# Redesigning a nanobody against a META domain protein

The target is a META domain-containing protein from *Flavobacterium*.

Target sequence: MKKVTLSLLTLALVSIGCNTAKKTTATASLEGTKWKLVELNGKPVSQTQMGKDVYLQLDAKDHRISGFSGCNGFGGTYTLKEGSRIELSQLMGTLMACPDLDTETAFLEVLRTVDNYNHNGKTLQLNKARMAPLAKFEAAK

Starting nanobody, numbered sequentially along its chain: QVQLVESGGGLVQAGGSLRLSCAASGFTIDDAMMAWYRQAPGKEREWVAAINDDGSYTKYADSVKGRFTISRDNAKNTVYLQMNSLKPEDTAVYYCYVVNGKEYWGQGTQVTVSA

The predicted pose of the binder on its target:
């Protein structure tokens, strides 16, 4: 009876060890990370008809934002200020006609509107003032 | 790494023609939209033309419609801008532009159109 109890304890320790190894968190930095759009104006976002994700990336070397806005590649300037403030300006792109124009138009309008962000190493939110997030992103590989 | 190299610029008289090339390396252009921009002295960079990944769609700024033609040769990994009926107002540095993960610009090629 006492010998069987010891064997059950050993199996429990193995299970705990496996779960602990999976909890290592990779913390994505705000700059340098490719941020995949997952929600826009409170609505979930799926892949575009071109089979590409909408995303943005902030490049610390040249202070440029760039990514894919639904139909087009885009770029612009970003500035980070204290208090989690962000300013996006001079948005440029390839400017092609596209079947996903509604998504692209809404996404670029959000980028022109936002003034602050919040991120936690896995997700990024872009906001205007204290309103609900206008866009939500997840770190991409 | 990703690099764009423009060539084919130069000095030409008004009414003349030039063909610009943008050779890409570090990626294949097969899946990329590409654009031409230009920047005149003292002005902001302005969009000129764009082409989608298979060349089935093109778009032009109003100022160049009917005079400029964008094209691609995916086998040569190169995008072209054929510029006809050139005007002094077309004088600028011309840049090739792509987003492949992040945005990339070429170094530019000078086009000068004399009266």
């Amino acid at each position: 009876m006492k010998k069987v109890t010891l064997s059950l304890l050993t199996l429990a320790l193995v299970s705990i060890g496996c779960n602990t190894a999976k909890k290592t968190t990779a913390t994505a930095s705000l700059e340098g990370t490719k941020w995949k759009l997952v929600e826009l104006n409170g609505k979930p976002v799926s892949q575009t008809q071109m089979g590409k994700d909408v995303y943005l990336q902030l490049d610390a070397k040249d202070h440029r934002i760039s990514g894919f806005s639904g139909c087009n590649g885009f770029g612009g300037t970003y500035t980070l200020k204290e208090g989690s403030r962000i300013e996006l300006s001079q948005l440029m792109g390839t400017l092609m006609a596209c079947p996903d124009l509604d998504t692209e138009t809404a996404f670029l309008e959000v980028l022109r509107t936002v003034d602050n962000y919040n991120h936690n190493g896995k997700t990024l939110q872009l906001n205007k003032a204290r309103m609900a997030p206008l866009a939500k992103f997840e770190a991409a590989k | 790494q990703v690099q764009l190299v423009e060539s084919g610029g130069g000095l030409v008289q008004a009414g003349g023609s030039l063909r610009l090339s943008c050779a890409a390396s570090g990626f294949t252009i097969d899946d990329a939209m590409m654009a031409w921009y230009r920047q005149a002295p003292g002005k902001e960079r302005e969009w000129v033309a764009a082409i989608n990944d298979d060349g089935s769609y093109t778009k032009y700024a109003d100022s160049v419609k009917g005079r400029f033609t964008i094209s691609r040769d995916n086998a040569k990994n190169t995008v072209y801008l054929q510029m006809n009926s050139l005007k002094p107002e077309d004088t600028a540095v011309y840049y090739c532009y792509v987003v492949n993960g992040k945005e990339y610009w070429g170094q530019g090629t000078q086009v000068t159109v004399s009266a």

Every structure and binding effect here is a computer prediction rather than a measurement.

## 1. E103S

In predicted binding, is the E103S variant an improvement or a regression over the starting design, our first reference? A regression. In the binder's CDR3, E103 forms a salt bridge with target R64, makes a backbone hydrogen bond to target S66, and rests against S66 and G75. Serine is short and uncharged, so losing the salt bridge may be why this variant cannot be placed reliably.

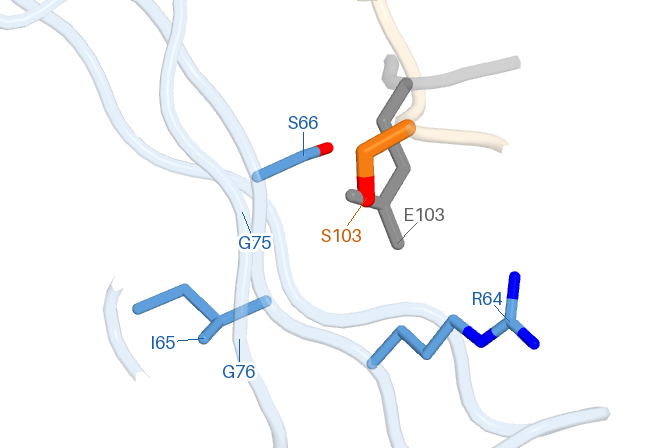
E103S near target R64, S66 and G75, with the old side chain gray, the new one orange and target residues blue. These views use one predicted model apiece and draw its polar contacts as dashes; the text goes by what most predictions agree on, which may be fewer bonds.

## 2. Y97L

Is this binder improved by Y97L? It appears not; predicted binding worsens. Y97, in CDR3, lies against target G93 and T94 and hydrogen-bonds to the backbone of target G75. With leucine the docking becomes uncertain, suggesting that this glycine-rich surface suits a flat ring better than a branched chain.

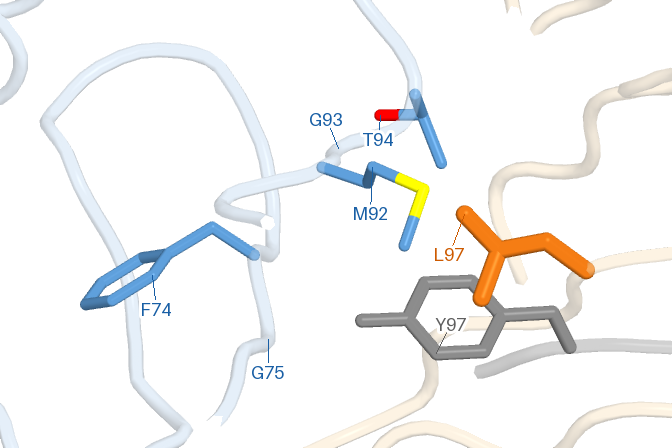
Y97L beside target G75, G93 and T94.

## 3. K102R

How is predicted binding affected by K102R? It isn't, really. The CDR3 lysine forms a salt bridge with target D59, while arginine reaches both D59 and D62. Either positive side chain seems sufficient, and the reference keeps lysine.

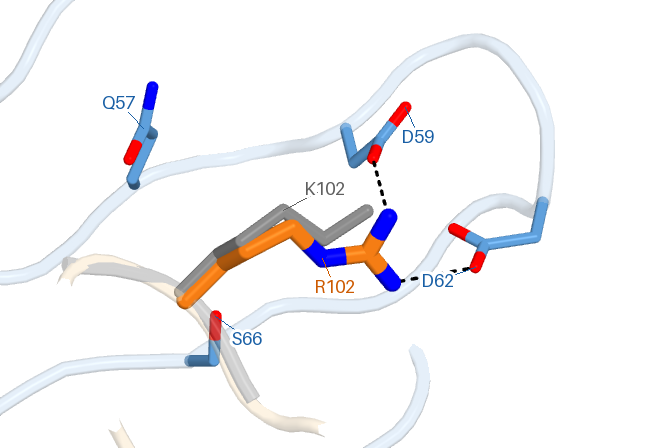
K102R beside target D59 and D62.

## 4. Y97R

Relative to the reference, would Y97R be expected to raise or lower binding? Lower it, most likely, and by a lot. The ring that covers target G93 and T94 gives way to a flexible, charged chain, and no dependable binding mode emerges. Burying a charge against this uncharged patch is probably costly.

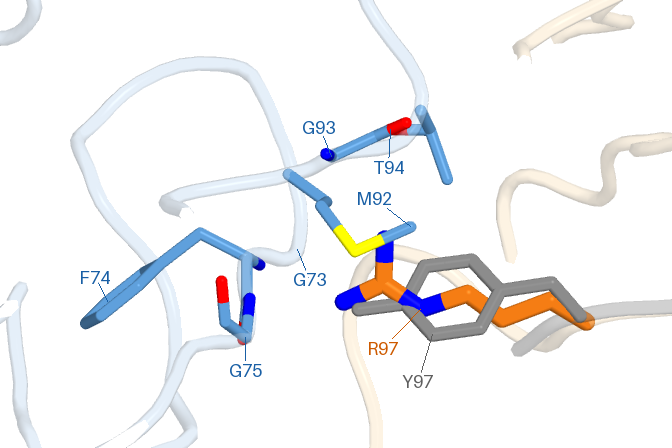
Y97R overlaid on the reference pose, near target G75, G93 and T94.

## 5. Y57F and V99I

Is the variant with Y57F and V99I a predicted improvement or a regression? A regression. Y57 in CDR2 only grazes target M96, whereas V99 in CDR3 sits against target G67, G73 and F74. Isoleucine may crowd that spot, or the tyrosine hydroxyl may matter, but the variant's placement is uncertain and neither replacement is tested alone.

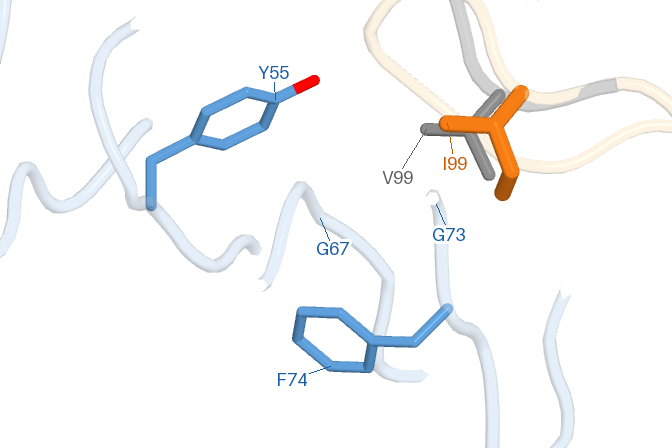
V99I beside target G67, G73 and F74.

## 6. N52V

Is the binder improved by N52V? It appears not; modelled binding weakens. N52 in CDR2 has only a glancing contact with target M96, yet the nonpolar, branched valine leaves the complex poorly defined. The contacts do not explain this loss.

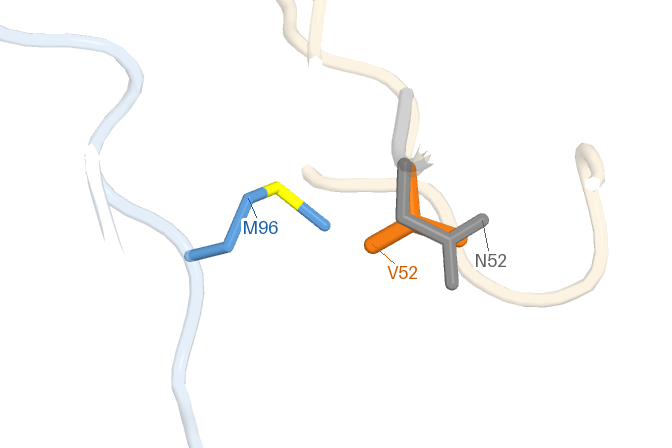
N52V beside target M96.

## 7. N52D and V99P

How is computed binding affected by N52D with V99P? Negatively. Aspartate brings a charge near target M96, while proline constrains CDR3 where valine meets target G67, G73 and F74. Either could explain why the variant finds no convincing fit.

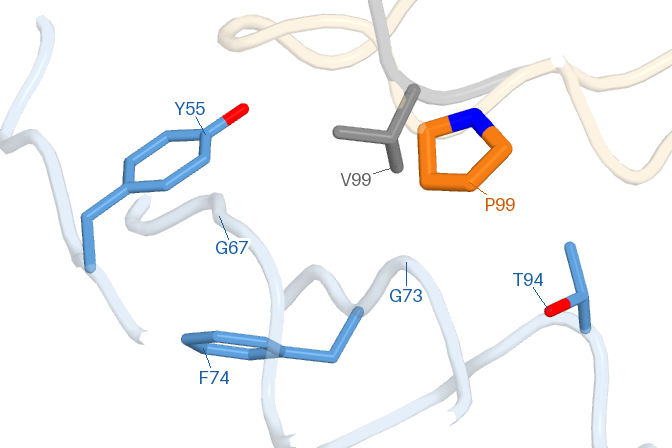
V99P overlaid on the reference pose, near target G67, G73 and F74.

## 8. A50R and E103T

Would A50R with E103T be expected to raise or lower binding? Lower it sharply, most likely. The small A50 of CDR2 sits against target M96, where arginine may not fit, and threonine cannot keep E103's salt bridge to target R64. The complex is too uncertain to show which matters more.

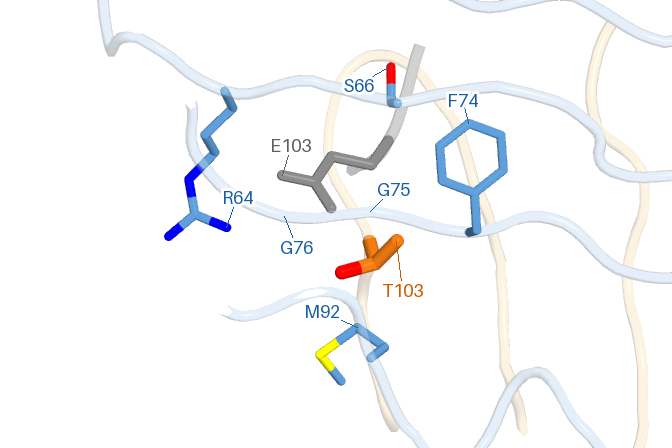
E103T beside target R64, S66 and G75.

## 9. K59E and E103R

In predicted binding, is the variant with K59E and E103R an improvement or a regression? A large regression. Both replacements reverse a charge, and no reliable docking results. The binder's K59, in CDR2, merely brushes target L95 and M96, while E103 pairs with target R64. Repulsion between the arginines is a plausible cause, though it is not isolated here.

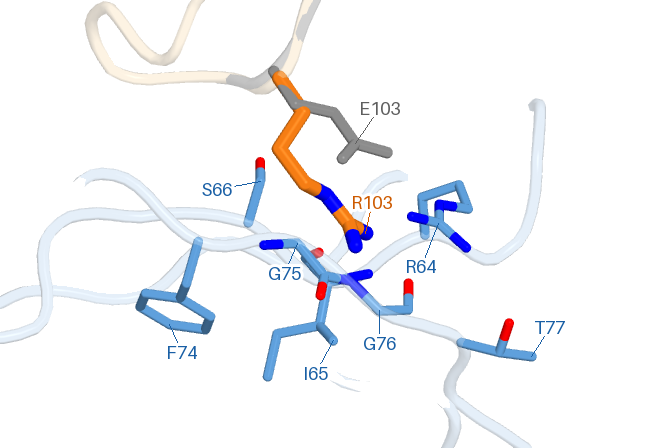
E103R overlaid on the reference pose, near target R64 and S66.

## 10. G101F and K102R

Is this binder improved by G101F with K102R? It appears not; predicted binding falls. In the reference, G101 of CDR3 makes a backbone hydrogen bond to target Y55 and K102 pairs with target D59, but the variant has no clear placement. Since K102R alone is neutral, suspicion falls on phenylalanine, which may be too bulky or restrict the loop's shape.

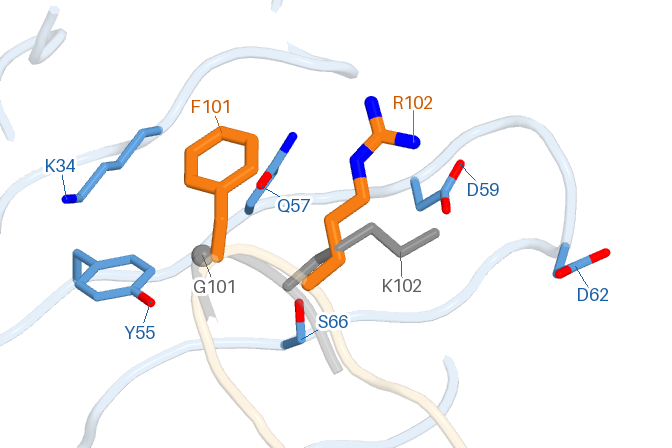
G101F and K102R near target Y55, D59 and D62.

## 11. M33Q and A50T

How is modelled binding affected by M33Q with A50T? Positively. M33 in CDR1 lies against target M50, C71, T94 and M96. Glutamine keeps the packing with T94 and M96 and adds hydrogen bonds to T94 and the C71 backbone. At binder position 50, threonine retains alanine's contact with target M96, and also nestles against target T94 and hydrogen-bonds to its backbone.

Elsewhere, binder W47 loses its bond to that backbone, and binder V99 leaves target G67. The new polar contacts seem to outweigh these losses, though the credit belongs to the pair. Both replacements enter the reference.

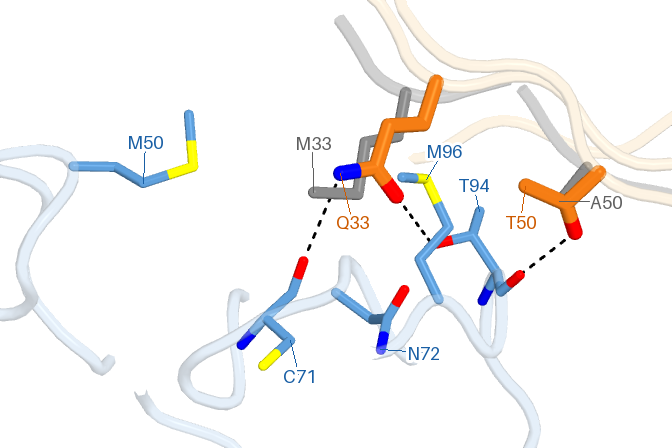
M33Q and A50T beside target C71, T94 and M96.

## 12. M34S

Relative to this new reference, would M34S be expected to raise or lower binding? Raise it, most likely. M34 in CDR1 has no lasting target contact, and serine only skims target T94.

The benefit is probably indirect, with the smaller side chain letting the loops resettle. Binder Q33 and Y57 gain hydrogen bonds to the backbones of target G73 and A97, respectively, and the backbone of binder G101 switches its bond from target Y55 to S66. Packing is lost between binder V99 and target F74, and between binder E103 and target S66. M34S is carried forward.

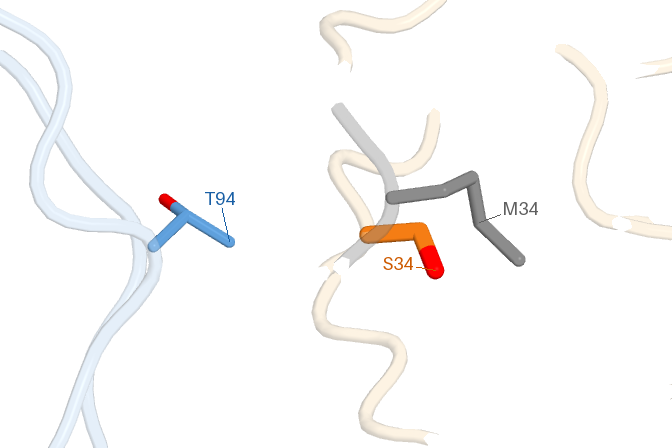
M34S near target T94.

## 13. Q33L and Y97W

Is the variant with Q33L and Y97W a predicted improvement or a regression? A regression. Leucine still touches target N72 and M96 but cannot make glutamine's hydrogen bonds to target C71, G73 and T94. Tryptophan loses tyrosine's bond to target G75 while spreading over F74, G75 and M92 as well as G93 and T94. Binder N52 leaves target M96, and binder E103 shifts its packing from target G75 to S66. Broader packing apparently fails to repay the losses, but either replacement could be responsible.

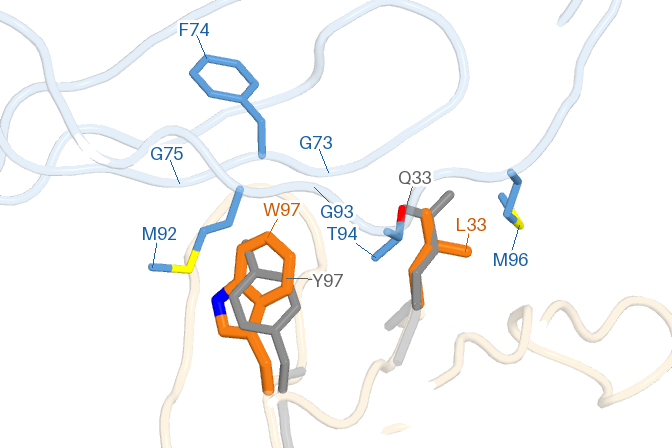
Q33L and Y97W among target F74, G75, M92, T94 and M96.

## 14. T50I and Y57I

Is the binder improved by T50I with Y57I? It appears not; computed binding worsens greatly. Both CDR2 residues lean on target M96, with T50 hydrogen-bonding to the backbone of target T94 and Y57 to that of target A97. Isoleucine side chains cannot form such bonds, which may be why the variant lacks a credible docking.

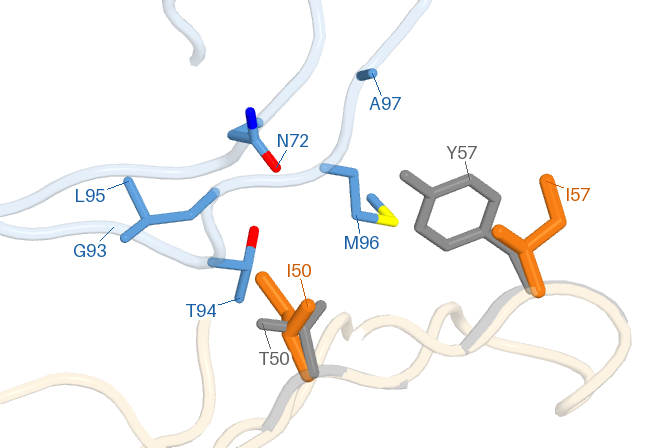
T50I and Y57I overlaid on the reference pose, near target T94, M96 and A97.

## 15. Y97F

How is predicted binding affected by Y97F? Positively. Removing the hydroxyl gives up the hydrogen bond to target G75, but the ring stays against target G93 and T94 and now also meets target F74. The ring therefore seems to be what counts, and it may seat better without the hydroxyl. Y97F joins the reference.

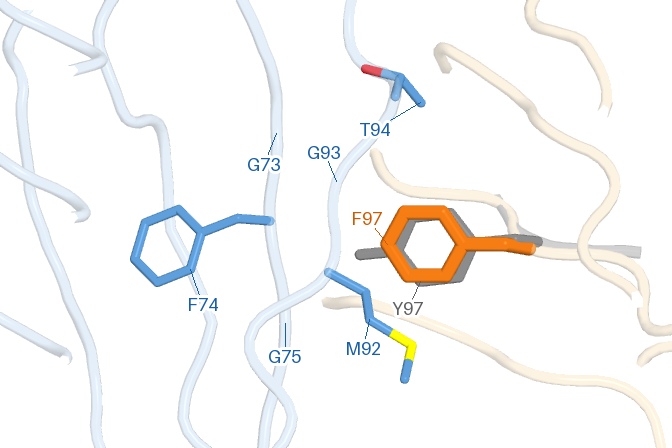
Y97F beside target F74, G93 and T94.

## 16. E103W

Would E103W be expected to raise or lower binding? Lower it substantially, most likely. Tryptophan lies against target R64 and S66 and hydrogen-bonds to S66, but glutamate's salt bridge to R64 is gone. Binder Q33 also loses its bond to target C71, binder G101 its bond to target S66, and binder K102 its salt bridge to target D59. Lost charge and added bulk probably both contribute, and the reference keeps E103.

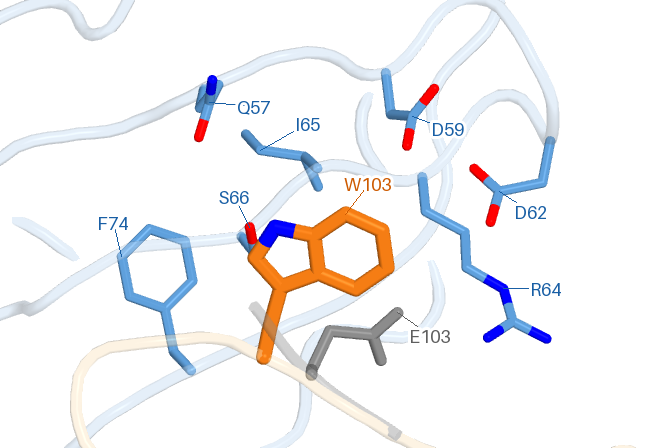
E103W near target D59, R64 and S66.

## What this target wants

The best design carries M33Q, M34S, A50T and Y97F. It is predicted to bind far better than the starting nanobody, with moderate confidence in the modelled interface.

Final sequence: QVQLVESGGGLVQAGGSLRLSCAASGFTIDDAQSAWYRQAPGKEREWVATINDDGSYTKYADSVKGRFTISRDNAKNTVYLQMNSLKPEDTAVYYCFVVNGKEYWGQGTQVTVSA

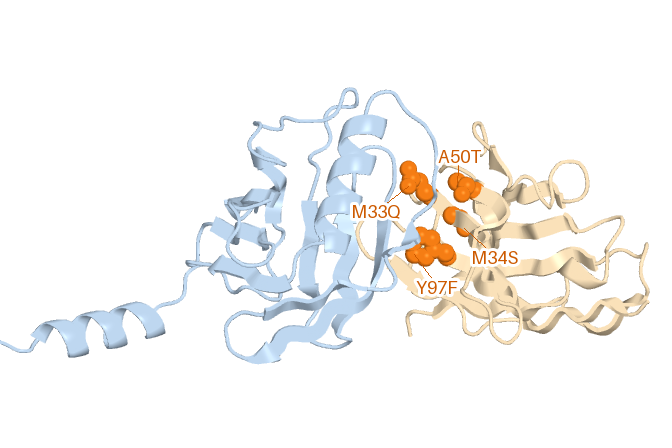
The final complex, with the target pale blue, the binder pale orange and the side chains that differ from the start as orange spheres.

Around target T94 and M96, the predictions favor side chains that pack while hydrogen-bonding to the target's backbone: binder Q33, T50 and Y57. A small serine at binder position 34 appears to help indirectly, and asparagine is preferred to valine at 52. From the framework, Y37, R45 and W105 meet target M92, while W47 covers target L95.

In CDR3, they favor phenylalanine at 97 against target F74, G93 and T94, with valine kept at 99 and glycine at 101. Charges should complement the target, with lysine or arginine at 102 facing target D59 and D62, and glutamate at 103 facing target R64.

The predictions argue against removing the negative charge at binder position 103 or putting leucine or arginine at 97. More tentatively, because the evidence comes from paired replacements, they disfavor bulky residues at 50 and 101, and leucine or isoleucine in place of the hydrogen-bonding side chains at 33, 50 and 57.